Our target is a calcium-binding protein of the EF-hand superfamily, from Allokutzneria: MVADILVRKYTKIFKLYDSNRNGYIEKADVNRMKSQYLMAFDESPTSEKGRAVSERWDAFWAALTSSLDHDQDGQVSRDEFLNGFGALALGDSDTFDAVLRPLIETAFTLMDTDGSGSVSVAEFRRFQRAVGNGDQADAAIAQLDKDGDGMISLEELVQNAREFLTSPDLDSTGNWLLGDV

Our starting design is a 70-residue minibinder: SAAEVFREMLDNAYEKEALTLTAKYAYKDAGGKDNMKKGIEELLKFYGISWEELDEELQERVIKLFESFN

Co-folded model of the target and the binder:
Amino acid sequence: MVADILVRKYTKIFKLYDSNRNGYIEKADVNRMKSQYLMAFDESPTSEKGRAVSERWDAFWAALTSSLDHDQDGQVSRDEFLNGFGALALGDSDTFDAVLRPLIETAFTLMDTDGSGSVSVAEFRRFQRAVGNGDQADAAIAQLDKDGDGMISLEELVQNAREFLTSPDLDSTGNWLLGDV
Amino acid sequence: SAAEVFREMLDNAYEKEALTLTAKYAYKDAGGKDNMKKGIEELLKFYGISWEELDEELQERVIKLFESFN
Repeated sequence: MVADILVRKYTKIFKLYDSNRNGYIEKADVNRMKSQYLMAFDESPTSEKGRAVSERWDAFWAALTSSLDHDQDGQVSRDEFLNGFGALALGDSDTFDAVLRPLIETAFTLMDTDGSGSVSVAEFRRFQRAVGNGDQADAAIAQLDKDGDGMISLEELVQNAREFLTSPDLDSTGNWLLGDV
Repeated sequence: SAAEVFREMLDNAYEKEALTLTAKYAYKDAGGKDNMKKGIEELLKFYGISWEELDEELQERVIKLFESFN
């Protein structure tokens, strides 16, 4: 049994992925996320960054279906996701670093257009819009940009993503990664 | 199937917008109308789909999409 705050956070993630609201995450949702990432940053599917987006999303999908697609129909239901996503995220540190961190890094690489190791609040807002979370972007930014300098580092993003996915603590700053849950 | 996944993407208005822009970038990178076949191959590769997995109706829809960029 996962904590109630984690159920709410996983429900929000599920809803962002299941954009046609059919109650399942499917390969079509993965392919849509790939295209949304590229559209947000005017990136070509044939560039090194575009190929990395595709490869990392496919690896995530393979990990997700291997762990959660119990009837092997190529779909992950809402119940499968809510009951089992925590095992993927809350496994040993190697599981997060092997599966989830590379996906986060791919998004960061798209946002970090100058290669500086930090992304602007404006770039993060574009990303949040691209994934269907634009109405919550400012709330997320308010909590993520702790020093108010208008920049978010890769390690700040990764740490907040880890806290979002794993922390049952109602006071965790990472709870705000996708805005108000 | 891969074909059914792709059909859903083409039919969904939101997914179609992003797919169309992605296709346009693949078209431009491949060399535009002079190399449309390569652009289509790169788009399908991006989604993990082969041309042969698409039925004739879907193949025609992809060709028409790329022709709209000419």

The site centres on a target helix running from Lys27 through Met39, and on the loop after it, from Asp42 to Thr46. Three binder helices meet this surface. Every structure and outcome here comes from a prediction model, and real binding may differ. We compare each mutant with the working design, meaning the best one so far.

For our first mutant, p.Phe46Leu, predicted affinity goes down. The binder's Phe46, in its third helix, nestles among the target's Lys34, Leu38, Pro45 and Ser54, with backbone hydrogen bonds to Lys34 and Ser54. The mutant cannot be placed reliably, but the smaller leucine probably fills this space less well.

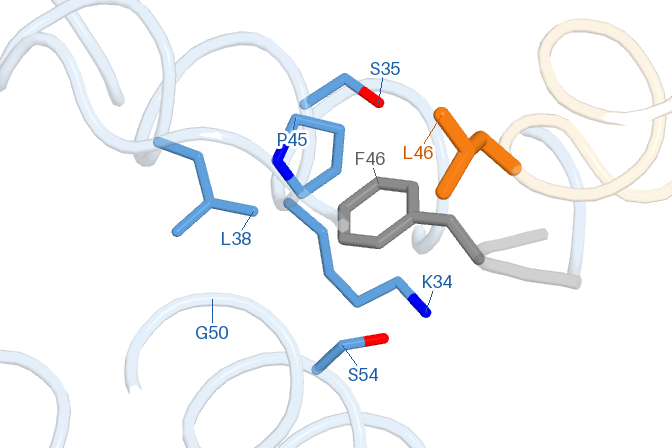
Here is p.Phe46Leu near the target's Lys34, Leu38, Pro45 and Ser54, with the old side chain gray, the new one orange and target residues blue. Throughout, dashed lines are the polar contacts of just the one model drawn; only those that persist from model to model count as bonds in the text.

Now, when it comes to p.Tyr47Leu, modelled binding gets worse. Next door in the third helix, Tyr47 rests against the target's Asn31 and hydrogen-bonds to its Ser35. Leucine's position is uncertain, though it offers neither a ring nor a hydroxyl, and either might be missed.

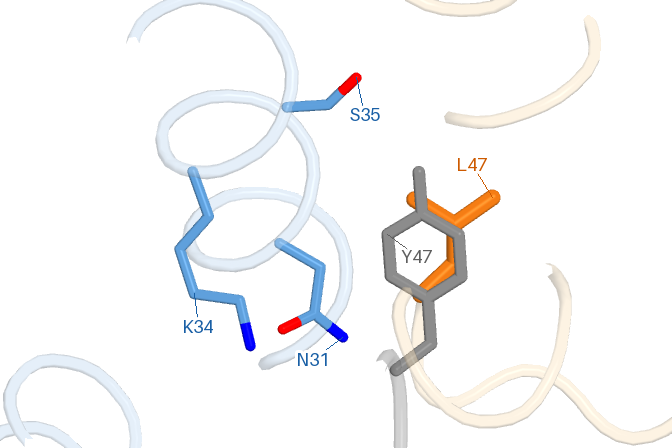
We see p.Tyr47Leu with the target's Asn31, Lys34 and Ser35.

What p.Glu8Lys does here, basically, is reduce predicted binding. In the binder's first helix, Glu8 hydrogen-bonds to the target's Asn20 while lying near its like-charged Glu26. Perhaps losing that bond outweighs relieving the repulsion, but we have no dependable structure to check.

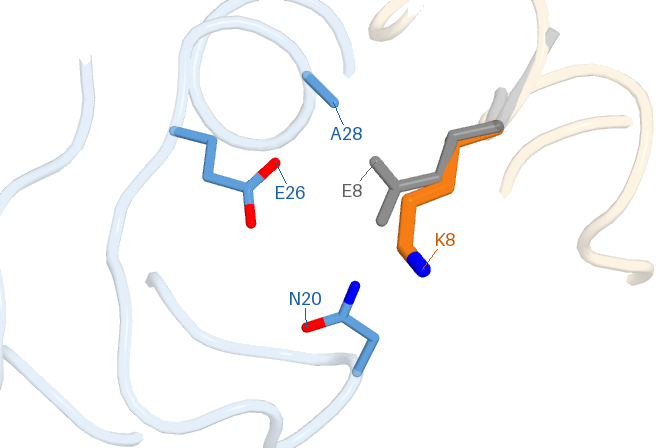
This is p.Glu8Lys laid onto the earlier design's pose, by the target's Asn20, Glu26 and Ala28.

Under p.Tyr25Leu + p.Tyr47Gly, computed binding is far worse. Tyr25, in the binder's second helix, lies against the target's Asp42 and Ser44 and hydrogen-bonds to that aspartate. Both tyrosines go at once, and glycine may also loosen its helix. With no clear placement, we cannot divide the blame.

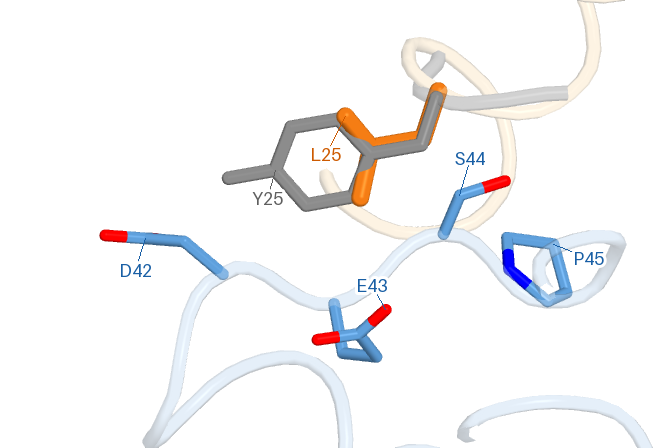
The swap p.Tyr25Leu appears beside the target's loop from Asp42 to Pro45.

For mutant p.Tyr14Phe, expected affinity drops. Tyr14, early in the second helix, touches the target's Gln36, and the swap removes only its hydroxyl. The new arrangement is uncertain, and the old contact does not explain the loss.

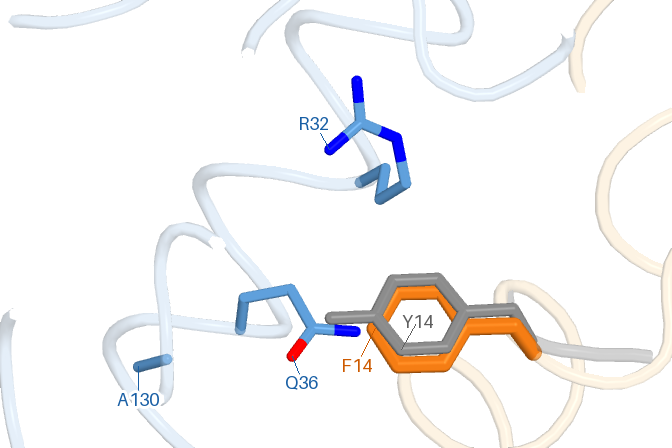
Here p.Tyr14Phe is overlaid on the earlier design's pose, with the target's Arg32, Gln36 and Ala130.

When it comes to p.Tyr25Lys, predicted binding gets much worse. Lysine might seem a natural partner for the target's Asp42, yet the model finds no convincing fit. A flexible, charged chain is probably a poor substitute for a broad ring against this loop.

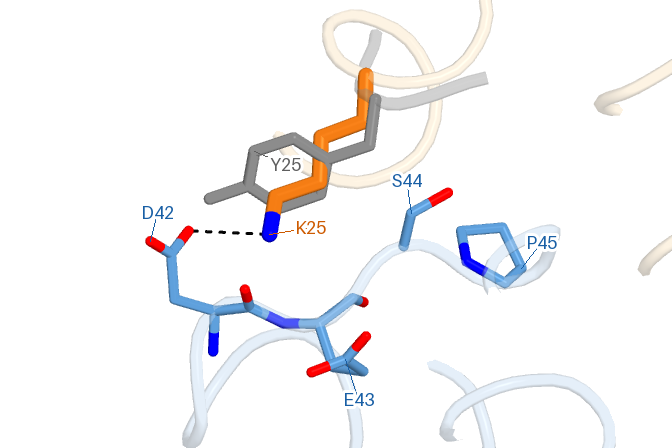
This view shows p.Tyr25Lys with the target's Asp42, Glu43, Ser44 and Pro45.

What p.Leu19Phe + p.Leu21Phe does is leave modelled binding about as it was. In the second helix, Leu19 only grazes the target's Ser35, and Phe19 finds no lasting partner. Leu21 touches the target's Met39, while Phe21 also reaches its Leu38, Asp42 and Glu43. But the binder shifts: among other changes, its Met9 leaves the target's Asn31, and its Tyr25 stops leaning on the target's Asp42. Gains and losses may cancel, and we keep the starting design.

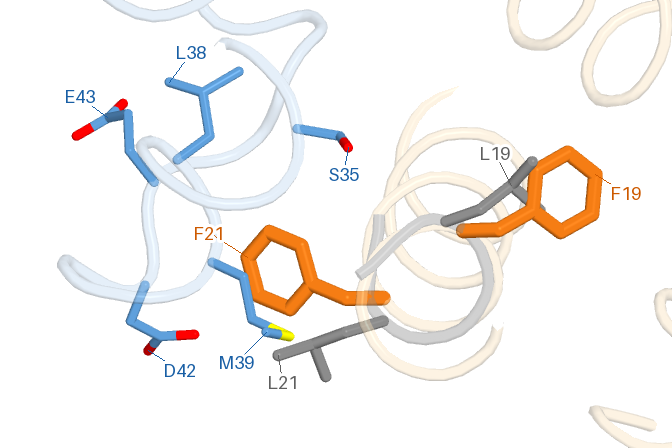
We see p.Leu19Phe + p.Leu21Phe with the target's Ser35, Leu38, Met39, Asp42 and Glu43.

Under p.Asn12Thr + p.Tyr25Asn, binding is predicted to be worse. Asn12 sits in a binder loop with no regular target contact, so suspicion falls on losing the Tyr25 ring. Still, neither swap is tested alone, and the mutant's placement is unresolved.

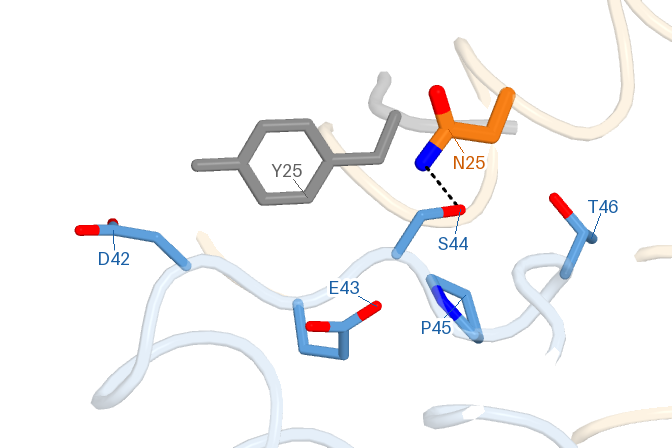
Here is p.Tyr25Asn along the target's loop from Asp42 to Thr46.

For mutant p.Thr22Met + p.Glu42Asp, predicted affinity goes up. In the second helix, Thr22 touches only the target's Pro45, whereas Met22 also reaches Ser35, Leu38 and Met39. The binder's residue 42, in the third helix, touches the target's Thr46 either way. Nearby, the binder's aromatic residues gain some packing and give up hydrogen bonds to the target's Ser35 and Ser54. Covering a greasy patch is a plausible benefit, though we cannot separate the swaps. Both enter the working design.

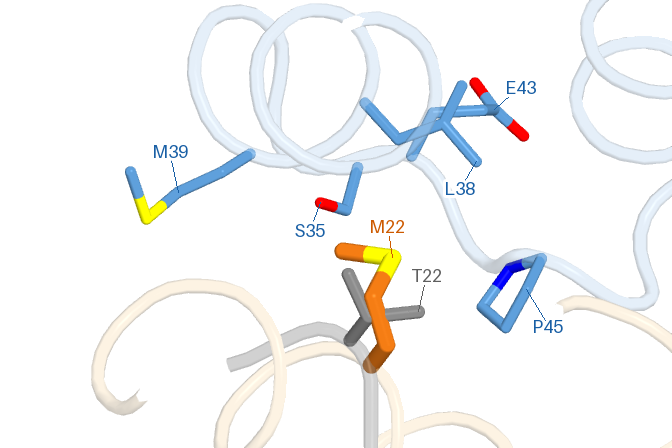
The swap p.Thr22Met is drawn with the target's Ser35, Leu38, Met39 and Pro45.

Now, with p.Asp29His, computed binding gets far worse. The binder's Asp29, late in the second helix, hydrogen-bonds to the target's Ser44 and Thr46. No trustworthy complex emerges with histidine, which presumably cannot meet those residues as a compact carboxylate does.

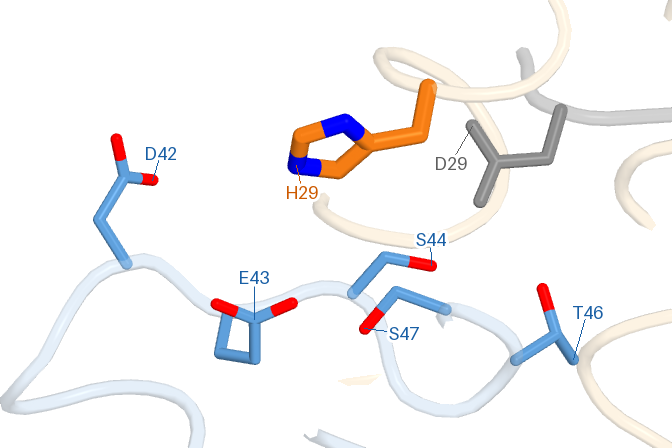
This is p.Asp29His near the target's Ser44, Thr46 and Ser47.

What p.Ala18Leu does, basically, is boost predicted binding. Ala18, in the second helix, touches the target's Ser35 and Met39, and leucine keeps both while adding Gln36. The binder's Glu17 and Met22 lose touch with Met39, but the hydrogen bonds to the target's Ser35 and Ser54 return. Leucine seems to fill spare room, and we carry it forward.

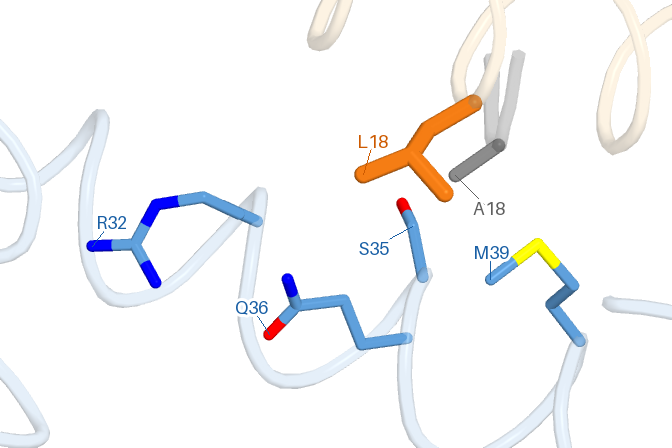
We see p.Ala18Leu among the target's Arg32, Ser35, Gln36 and Met39.

Under p.Lys45Glu, expected binding is essentially unaffected. Lys45, in the third helix, has no persistent target contact, while glutamate forms a salt bridge with the target's Arg51. Such a pair may barely repay the cost of shedding water. The working design keeps lysine.

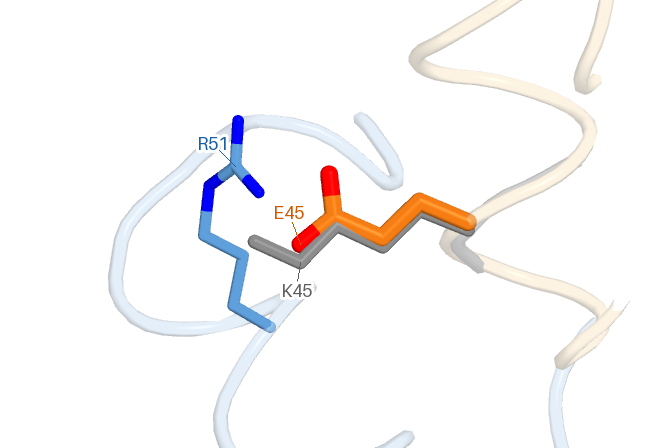
Here is p.Lys45Glu with the target's Arg51.

For mutant p.Asp29Gln, predicted affinity falls sharply. Glutamine can form hydrogen bonds, but it is longer than aspartate and uncharged, and the model cannot settle on a complex. Together with histidine, this suggests that the target's Ser44 and Thr46 prefer a short, negative partner.

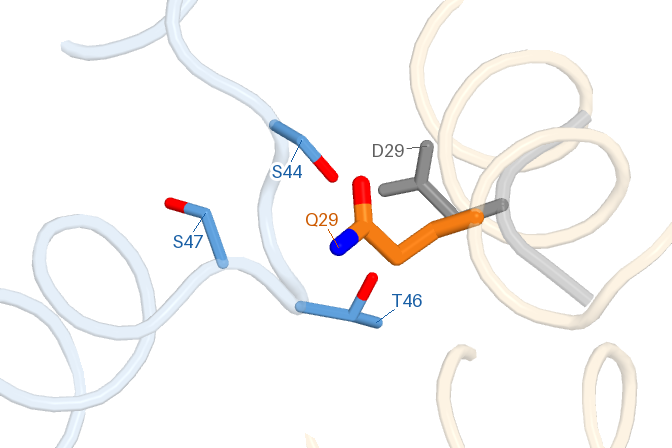
This view shows p.Asp29Gln with the target's Ser44, Thr46 and Ser47.

When we come back to p.Glu8Lys, on the current working design, modelled binding gets better. Glu8 sits near the target's negative Glu26, and lysine turns that repulsion into a salt bridge. Why did the same swap lose earlier? Glu8 then had a hydrogen bond to the target's Asn20, which it now lacks, and the improved interface may also hold lysine in place. Both explanations are tentative. This time we keep it.

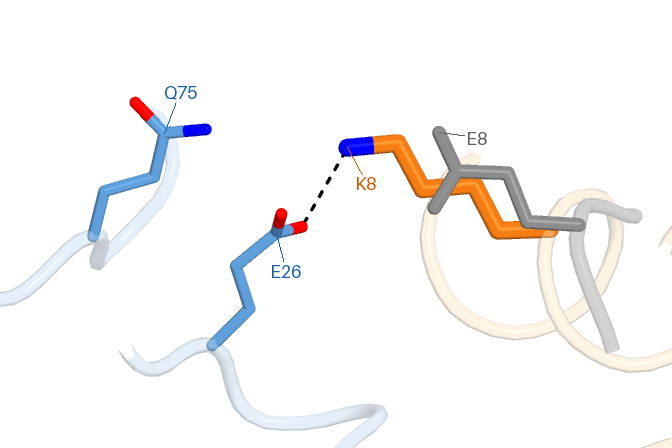
The swap p.Glu8Lys appears with the target's Glu26 and Gln75.

What p.Asp29His + p.Phe46Val does is greatly reduce predicted binding. It removes both the carboxylate facing the target's Ser44 and Thr46 and the ring against its Leu38 and Pro45, leaving no reliable placement. Histidine alone was already very costly, so valine's share is unknown.

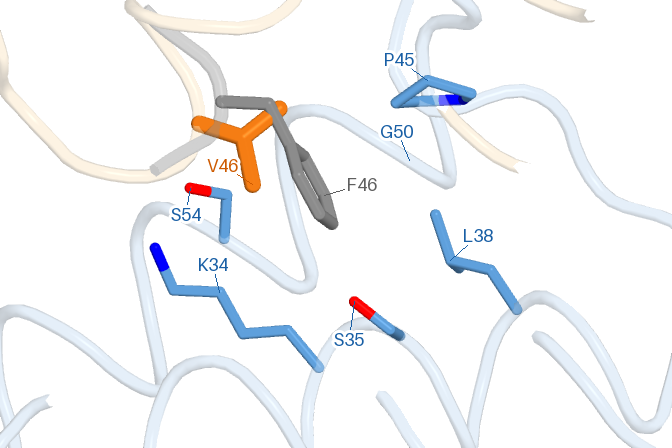
Here p.Phe46Val is laid onto the earlier design's pose, among the target's Lys34, Leu38, Pro45 and Ser54.

Under p.Glu15Asp, computed binding is better. Glu15, in the second helix, forms a salt bridge with the target's Arg32 but lies near the target's own Asp29. The shorter aspartate keeps the bridge without that like-charge encounter, which probably explains the gain. It joins the working design.

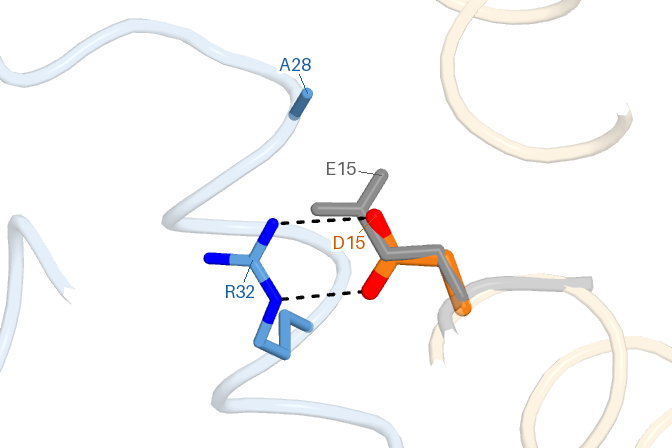
We see p.Glu15Asp with the target's Ala28 and Arg32.

The best design overall therefore carries p.Glu8Lys + p.Glu15Asp + p.Ala18Leu + p.Thr22Met + p.Glu42Asp, and is predicted to bind far better than the start: SAAEVFRKMLDNAYDKELLTLMAKYAYKDAGGKDNMKKGIEDLLKFYGISWEELDEELQERVIKLFESFN

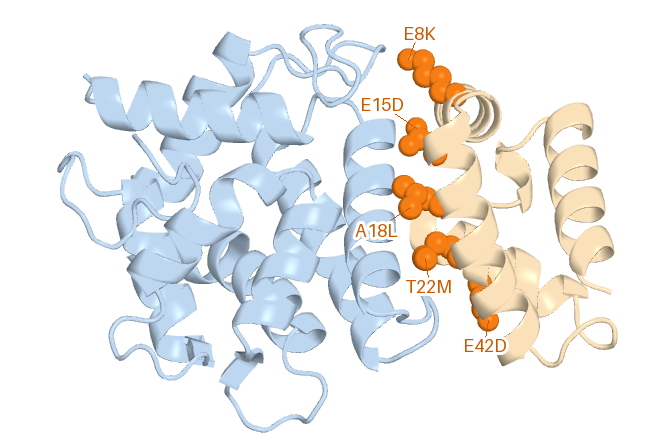
The whole final complex shows the target in pale blue and the binder in pale orange, with side chains that differ from the start as orange spheres.

So what does this target want? The predictions favor aromatic residues on the binder, namely Phe46 and tyrosines at 14, 25 and 47, with Asp29 facing the target's Ser44 and Thr46. They favor larger hydrophobic side chains along the target's Ser35 to Met39 stretch: leucine at binder position 18 and methionine at 22, the latter tested only alongside aspartate at 42. For charge, they favor a short acid at 15 facing the target's Arg32 and, once the packing has improved, lysine at 8 facing its Glu26. Extra rings at binder positions 19 and 21, or a salt bridge from 45, bring no clear predicted gain. What they suggest avoiding is trimming the aromatic side chains and, above all, replacing the binder's Tyr25 or Asp29.